Mutating a minibinder against an Acanthamoeba START domain protein

The target is a START domain-containing protein from Acanthamoeba castellanii.

Target sequence: MWGGFRRQSRHPDSHHHHPPPPPPTTPNNGRQLPLTARKSLKDAEPQNAEAIKKLEAATGTTGWTFEADGAAIHEALKNDGNLVGRVINQTLSGLVDNIIKLCKKDEMYKEAFVEKITAKKIKFVVTSEGPAYCPGETSFPEGVLLVTIHQEKPWVNVNQTGNKIESQL

Starting minibinder: EDESAMLFNIPAAKTEEEIEEAAKKRLEEYLEHLKKKGEGGKLSKDNQEFLLQLIKDSIKSKQ

Co-folded model of the target and the binder:
Amino acid sequence: MWGGFRRQSRHPDSHHHHPPPPPPTTPNNGRQLPLTARKSLKDAEPQNAEAIKKLEAATGTTGWTFEADGAAIHEALKNDGNLVGRVINQTLSGLVDNIIKLCKKDEMYKEAFVEKITAKKIKFVVTSEGPAYCPGETSFPEGVLLVTIHQEKPWVNVNQTGNKIESQL
Amino acid sequence: EDESAMLFNIPAAKTEEEIEEAAKKRLEEYLEHLKKKGEGGKLSKDNQEFLLQLIKDSIKSKQ
């Protein structure tokens, strides 16, 4: 009927020498992070949602989503997990404020912005490349508004995020 | 030098006044560190205000 063995052998050390694999996605994933970072990310969610609603109102659009590599930002903050959500929210709020200013400047800038970001998505990622004293740099791969944050000082000049969007349209 | 530790690895403080003083001192020390590296002026005034708030929040979280 069924085999005469239950479990056979243990590989005593085969899996203990490696950290668990990273989570496979870019969403705010709290499974791997310490509780302090997970709570910080969760506490920031309402404020991030408010920033997205402001963006939607200013552009006359709906359906925008936001995601950030919270694990990478936590690592860049050197285990001060309580700051992860604050840095993310301030970066997003700064970006949105600068987009609002752009939309108010001229209707043509608003239209160009909406046409450029076809995915209606903002995504934060982290890099080790480039100068460390720059705010997160904007780009538009596949219609996503990508913000690339330098790992050394992820808090640097975050209120200037998106200042280059006007020239990039 | 670990600049994140310069800013955020701070002993706890008990009162809002003590927190404010400790955070301001740490920010001033960090700005002087940047000046000595030839990187004075790299942080905008708005960023310095945000950083002050981050330091204060870090101190409060250690109570």
């Amino acid at each position: 009927m069924w085999g005469g063995f239950r479990r056979q052998s243990r590989h005593p050390d085969s899996h203990h020498h490696h950290p668990p694999p990273p989570p496979p996605t870019t969403p705010n994933n709290g499974r791997q992070l310490p509780l302090t970072a997970r709570k910080s990310l969760k506490d920031a969610e309402p404020q991030n949602a408010e920033a997205i609603k402001k963006l939607e109102a200013a552009t006359g659009t709906t359906g925008w989503t936001f995601e950030a590599d919270g694990a990478a930002i936590h690592e860049a903050l050197k285990n001060d997990g309580n700051l992860v959500g604050r840095v993310i929210n301030q970066t997003l709020s700064g970006l949105v404020d600068n987009i609002i200013k752009l939309c108010k400047k001229d209707e043509m800038y608003k239209e160009a912005f909406v046409e450029k970001i076809t995915a209606k998505k903002i995504k934060f990622v982290v890099t080790s490349e480039g100068p460390a004293y720059c705010p997160g740099e904007t780009s538009f791969p596949e219609g996503v508004l990508l913000v690339t944050i330098h790992q050394e000082k992820p808090w640097v000049n975050v209120n200037q995020t998106g200042n280059k969007i006007e020239s990039q349209l | 030098e670990d600049e994140s530790a310069m800013l955020f690895n701070i002993p706890a403080a008990k009162t809002e006044e003590e927190i404010e003083e400790a955070a301001k001192k740490r920010l001033e020390e960090y700005l002087e560190h940047l000046k000595k590296k030839g990187e004075g002026g790299k942080l905008s005034k708005d960023n310095q205000e945000f950083l002050l708030q981050l330091i204060k929040d870090s101190i409060k979280s250690k109570q």

All structures and outcomes here are computed predictions, and none has been tested in the lab.

1. Q: The binder's Phe8, in helix 1, rests against the target's Leu83 and Trp155. A colleague asks whether F8M binds better or worse than the starting design, our baseline. What is your opinion? A: Worse, by prediction. The model cannot place this candidate with confidence. Methionine is also hydrophobic, but a flexible chain may be a poor substitute for a flat ring.

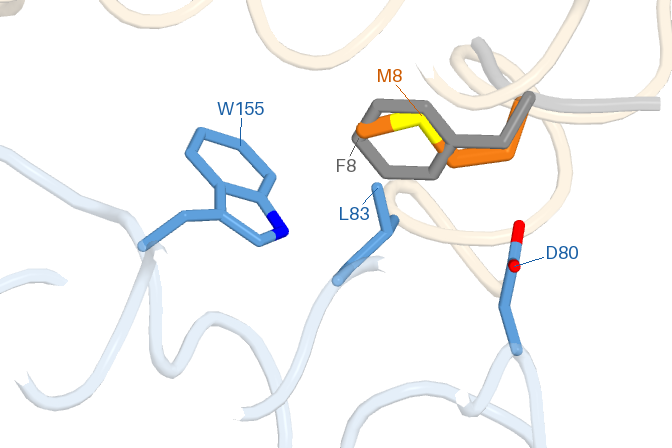
F8M near the target's Asp80, Leu83 and Trp155, with the old side chain gray, the new one orange and target residues blue. Dashes in these pictures mark polar contacts in a single prediction; the text counts only contacts that most of the models share.

2. Q: The binder's Asn47, in helix 3, touches the target's Val156 and Asn157 and hydrogen bonds to the backbone of Trp155 and Asn157. Keep N47S, cut it, or indifferent? A: Indifferent; predicted binding is flat, and the baseline stays. Serine retains only the Asn157 contact and backbone bond, which may be the part that matters most.

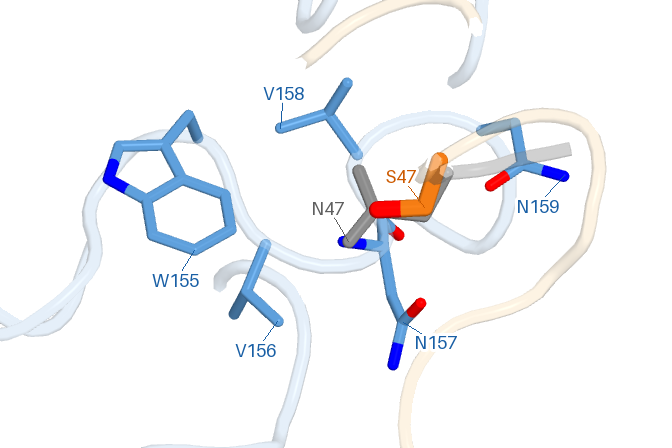
N47S beside the target's Trp155 through Asn159.

3. Q: Would N47F, replacing that same hydrogen-bonding asparagine, help or hurt the binder's grip? A: It is predicted to hurt badly, and no reliable pose emerges. Phenylalanine's side chain cannot hydrogen bond to the target's backbone and is probably too bulky here.

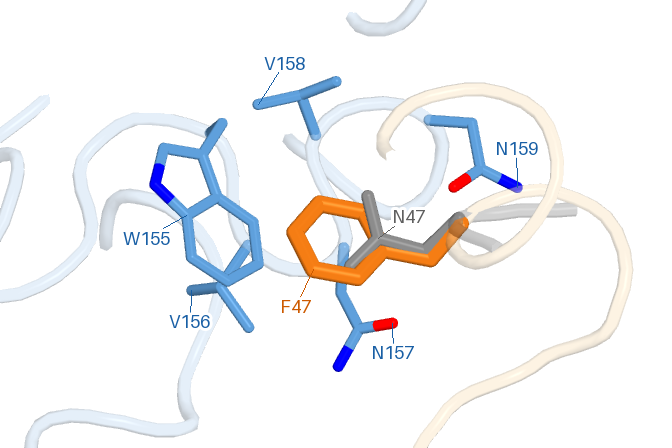
N47F laid onto the baseline pose, beside the target's Trp155 through Asn159.

4. Q: The binder's Leu34, in helix 2, leans on the target's Tyr133. Does L34S affect binding? A: It seems to: predicted binding weakens. Serine makes no lasting target contact, and the binder's Tyr30 and Leu43 both lose the target's Trp155. Leucine may therefore brace its neighbors as well as touch the target.

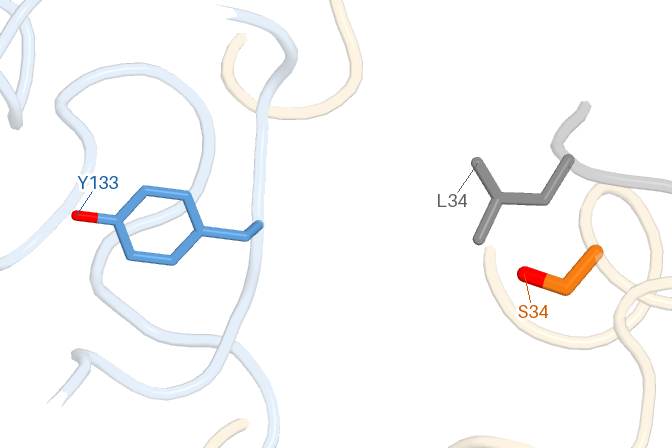
L34S near the target's Tyr133.

5. Q: The binder's Leu54, in helix 3, nestles among the target's Leu83, Arg86, Val87 and Trp155. Does L54V make the association more or less stable? A: Much less stable, in the prediction, with the binding pose uncertain. Valine is shorter and less comfortable in a helix, so it probably underfills this central patch.

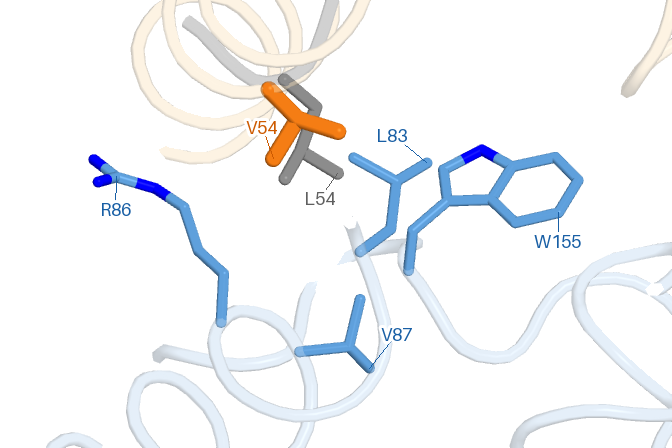
L54V among the target's Leu83, Arg86, Val87 and Trp155.

6. Q: The binder's Leu51, in helix 3, lies against the target's Trp155. My colleague and I disagree over how L51Y compares with the baseline. Your view? A: Expect far weaker binding. The model finds no convincing arrangement, perhaps because a large ring with a hydroxyl does not fit beside the tryptophan.

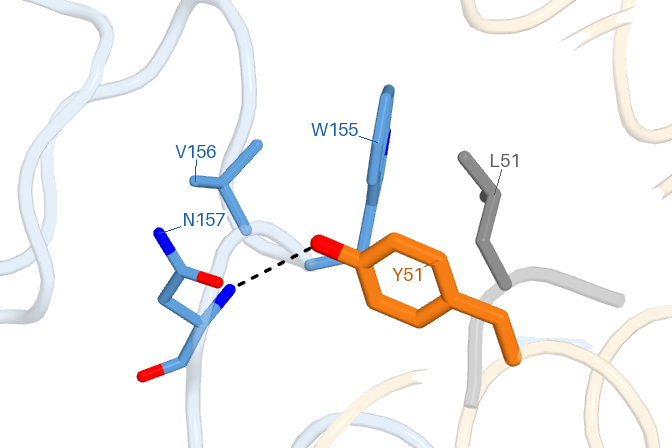
L51Y near the target's Trp155, Val156 and Asn157.

7. Q: The binder's Gln53, in helix 3, has no consistent target contact. What is your call on Q53E? A: Keep it; predicted binding improves, and this becomes the baseline. Glutamate only grazes the target's Arg86, but opposite charges attract even without close packing, which may explain the gain.

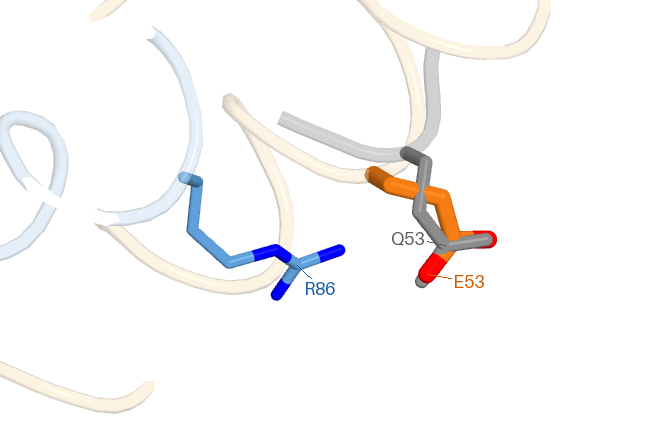
Q53E near the target's Arg86.

8. Q: What would F8V do to the grip, given that the binder's Phe8 sits on the target's Leu83 and Trp155? A: It is predicted to weaken it sharply, leaving no trustworthy pose. Valine and methionine both fall short, suggesting that this spot needs phenylalanine's size and shape as well as its hydrophobicity.

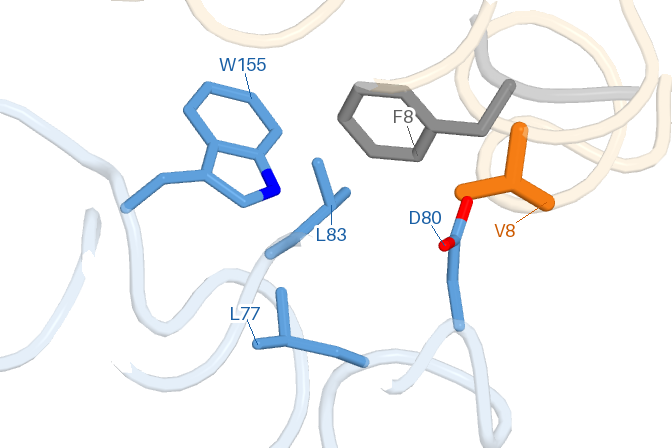
F8V near the target's Leu77, Asp80, Leu83 and Trp155.

9. Q: The binder's Asp57, in helix 3, forms a salt bridge with the target's Arg86. Tell me whether D57L affects binding. A: It does: predicted binding improves, giving a new baseline. Leucine settles against the target's Leu83 and Arg86. It probably extends the hydrophobic patch around the binder's Leu54, while Glu53 still offers the arginine a negative charge.

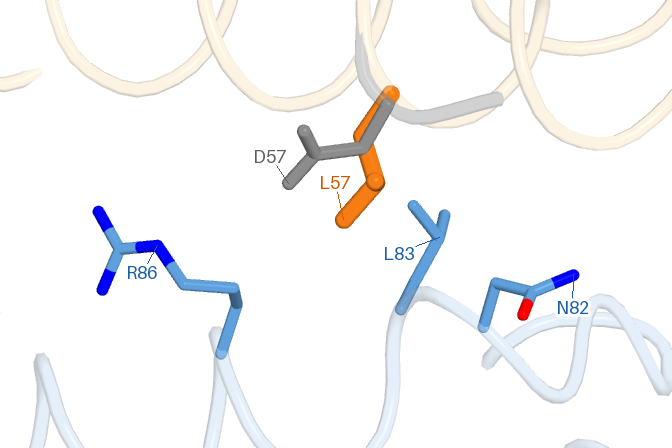
D57L beside the target's Asn82, Leu83 and Arg86.

10. Q: The binder's Ser61, late in helix 3, touches and hydrogen bonds to the target's Asn82. Does S61A change the stability of the association? A: Predicted stability is about the same, so the baseline stands. Alanine still touches Asn82, though the hydrogen bond goes, as does the contact between the binder's Leu57 and the target's Arg86. Neither appears essential here.

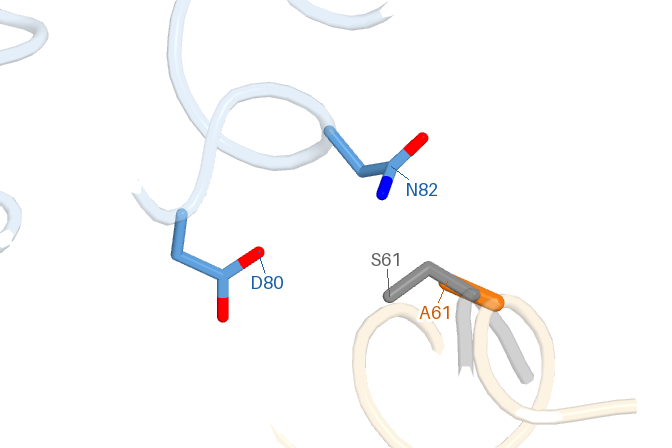
S61A near the target's Asp80 and Asn82.

11. Q: The binder's Phe50, in helix 3, contacts the target's Arg86, Val87, Gln90, Trp155 and Val158. A colleague wants a second opinion: is F50Y better or worse than the baseline? A: Far worse, by prediction. Tyrosine contacts the target's Gln90, Val158 and Asn159, with a backbone hydrogen bond to Gln90, but leaves Arg86, Val87 and Trp155. The binder's Leu54 picks up Gln90, while its Leu43 loses Trp155. The added hydroxyl likely keeps the ring out of its hydrophobic seat.

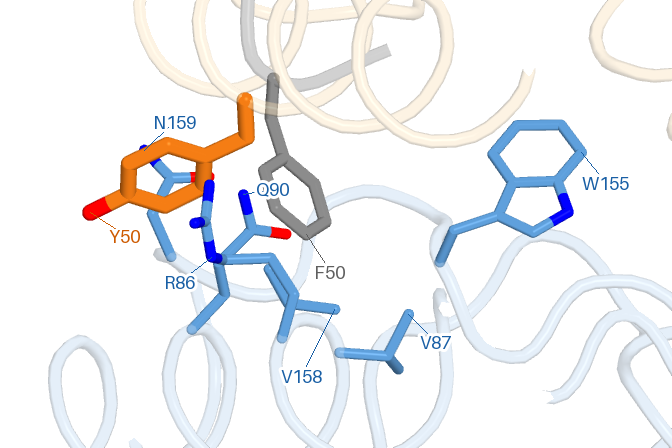
F50Y among the target's Arg86, Val87, Gln90, Trp155, Val158 and Asn159.

12. Q: In helix 3, the binder's Asn47 holds the target's Trp155 to Asn157 stretch, and its Lys62 just brushes the target's Asp80. Keep N47D+K62R, cut it, or indifferent? A: Keep; predicted binding improves, and both mutations join the baseline. Arg62 forms a salt bridge with Asp80. Asp47 still touches Val156 and Asn157 and bonds to the Asn157 backbone, but not to that of Trp155. The binder's Phe8 loses Trp155, and its Lys42 and Ser44 lose backbone bonds to Asn157. The salt bridge is a plausible contributor, but neither mutation is tested alone.

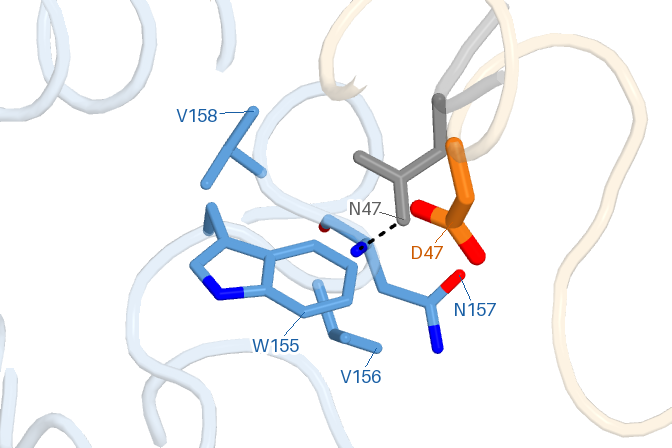
N47D beside the target's Trp155 through Val158.

13. Q: The binder's Ala5, in helix 1, has no regular target contact, while its Ser61 bonds to the target's Asn82. Would A5E+S61A help or hurt? A: It is predicted to hurt greatly, and the pose becomes uncertain. S61A was neutral on an earlier baseline, which casts suspicion on A5E or the combination. The contacts do not explain the drop.

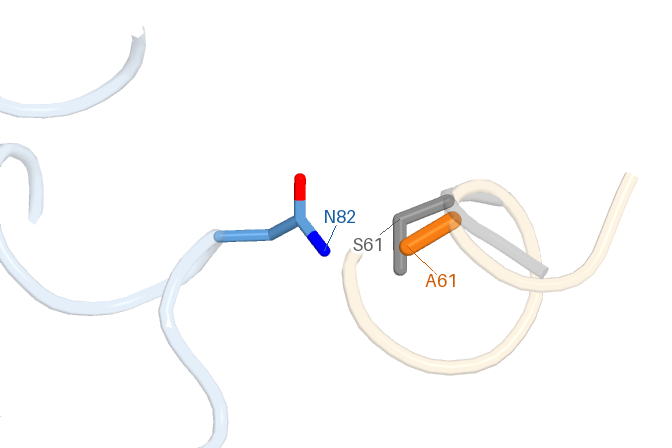
S61A laid onto the baseline pose, near the target's Asn82.

14. Q: The binder's Ser4, in helix 1, touches the target's Lys78. Does S4A affect binding? A: It seems to: predicted binding falls steeply, with no dependable pose. That is a lot for losing one hydroxyl, and the lone contact offers no clear explanation.

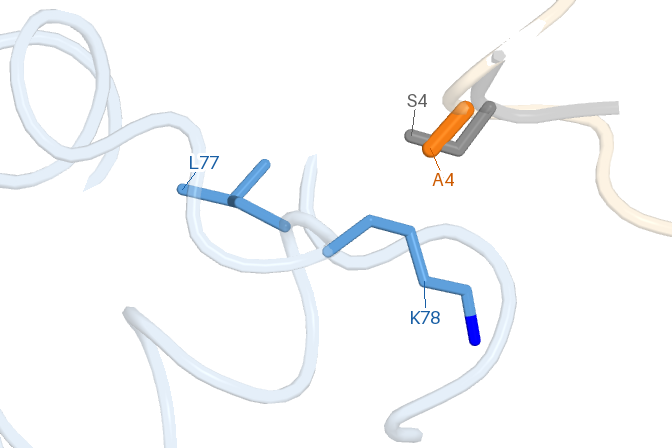
S4A laid onto the baseline pose, near the target's Leu77 and Lys78.

15. Q: The binder's Asp47 touches the target's Val156 and Asn157 and bonds to the Asn157 backbone. Does D47A make the association more or less stable? A: Far less stable, the model predicts. Alanine merely touches Asn157. The binder's Phe8 regains Trp155 and its Lys42 regains the Asn157 bond, but its Ser61 loses the bond to the target's Asn82. Asparagine, serine and aspartate all hydrogen bond to the target's backbone from here, while alanine and phenylalanine cannot, so that ability is probably the key.

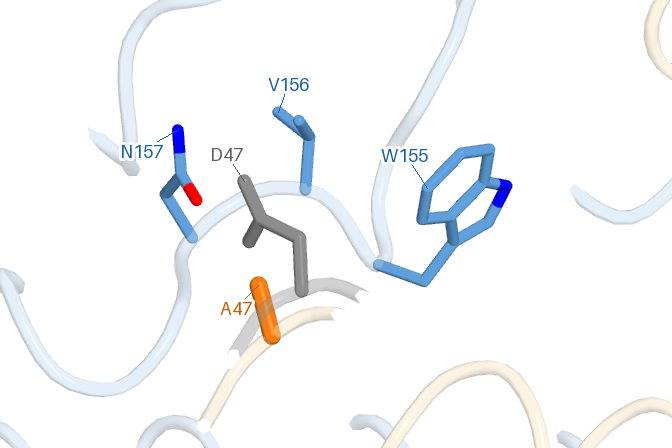
D47A beside the target's Trp155, Val156 and Asn157.

16. Q: My colleague wonders how L51T, at the binder leucine resting on the target's Trp155, compares with the baseline. What do you think? A: It is predicted to bind more poorly. Threonine still touches Trp155, and the binder's Glu3, Phe8 and Asp47 gain contacts with the target's Lys153, Trp155 and Asn159, respectively. However, the binder's Glu39 and Lys42 let go of the target's Tyr133. Given the tyrosine result too, a medium-sized nonpolar side chain seems to fit best.

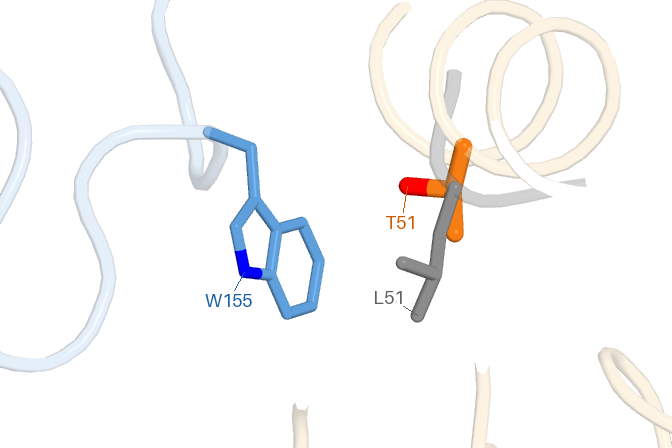
L51T against the target's Trp155.

17. Q: The binder's Ser58, in helix 3, hydrogen bonds to the target's Asp80. What is your call on S58A? A: Cut it; predicted binding is much worse. Alanine only skims the target's Trp155, and the binder's Leu57 slips off the target's Arg86. A hydroxyl is a good partner for a carboxylate, and this bond may anchor the helix.

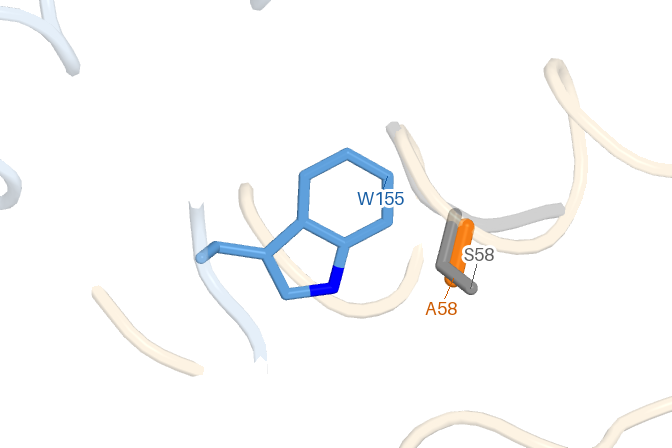
S58A near the target's Trp155, with the old binder laid onto the new pose.

18. Q: The binder's Leu43, in the loop before helix 3, touches the target's Tyr133 and Trp155. What would L43F do to the grip? A: The prediction is a much weaker hold. The pose shifts, phenylalanine meets the target's Val156 instead, and the binder's Glu39 and Lys42 lose Tyr133. The ring is probably too large for leucine's space.

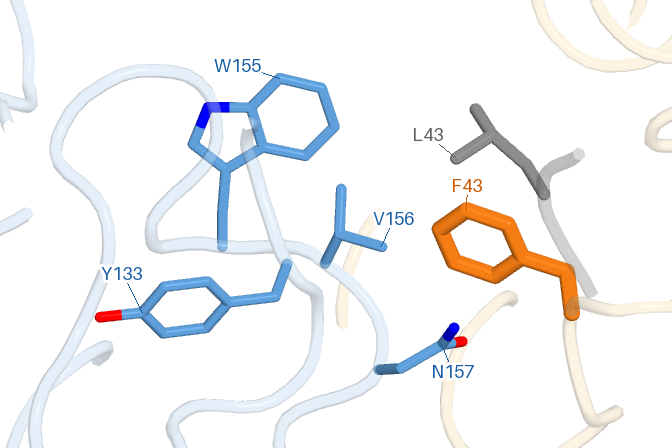
L43F near the target's Tyr133, Trp155, Val156 and Asn157.

19. Q: The binder's Ser4 touches the target's Lys78, and its Leu43 touches the target's Tyr133 and Trp155. Does S4A+L43F affect binding? A: Yes, predicted binding weakens greatly, and the model cannot settle on a pose. Each mutation is damaging alone, and neither rescues the other.

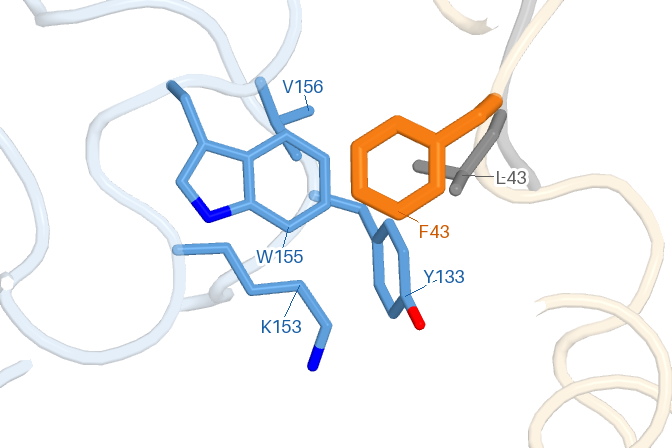
L43F laid onto the baseline pose, near the target's Tyr133, Lys153, Trp155 and Val156.

The best design is candidate 12, which carries N47D+Q53E+D57L+K62R. It is predicted to bind far better than the starting design, with a confidently modelled interface in which its Glu53 forms a full salt bridge with the target's Arg86.

Final minibinder: EDESAMLFNIPAAKTEEEIEEAAKKRLEEYLEHLKKKGEGGKLSKDDQEFLLELIKLSIKSRQ

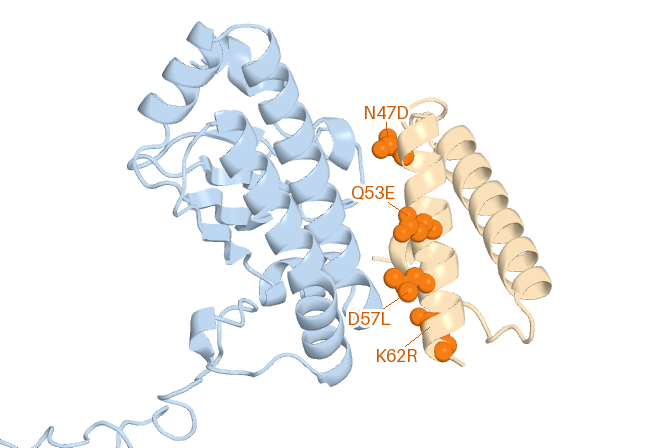
The final complex, with the target pale blue, the binder pale orange and side chains that differ from the start as orange spheres.

So what does this target want? The predictions favor a closely fitted hydrophobic surface over its Leu83, Val87 and Trp155, extending to Tyr133. On the binder, that means phenylalanine at 8 and 50 and leucine at 43, 51, 54 and 57, with Leu34 probably lending support.

Around that surface, they favor well-placed polar partners. Binder position 47 needs a small side chain that can hydrogen bond to the target's Asn157 backbone. The target's Arg86 pairs with the binder's Glu53, and the target's Asp80 with the binder's Ser58 and Arg62, although the arginine's own contribution is unproven. The binder's Ser4 is also worth keeping, for unclear reasons, while position 61 tolerates alanine in at least one background.

The predictions argue against aromatic rings at binder positions 43, 47 and 51, smaller side chains at 8, 34, 51 and 54, an added hydroxyl at 50, and removing the hydrogen bonds from 47 or 58. They also caution against protecting every salt bridge: at position 57, with Glu53 nearby, they favor hydrophobic packing instead.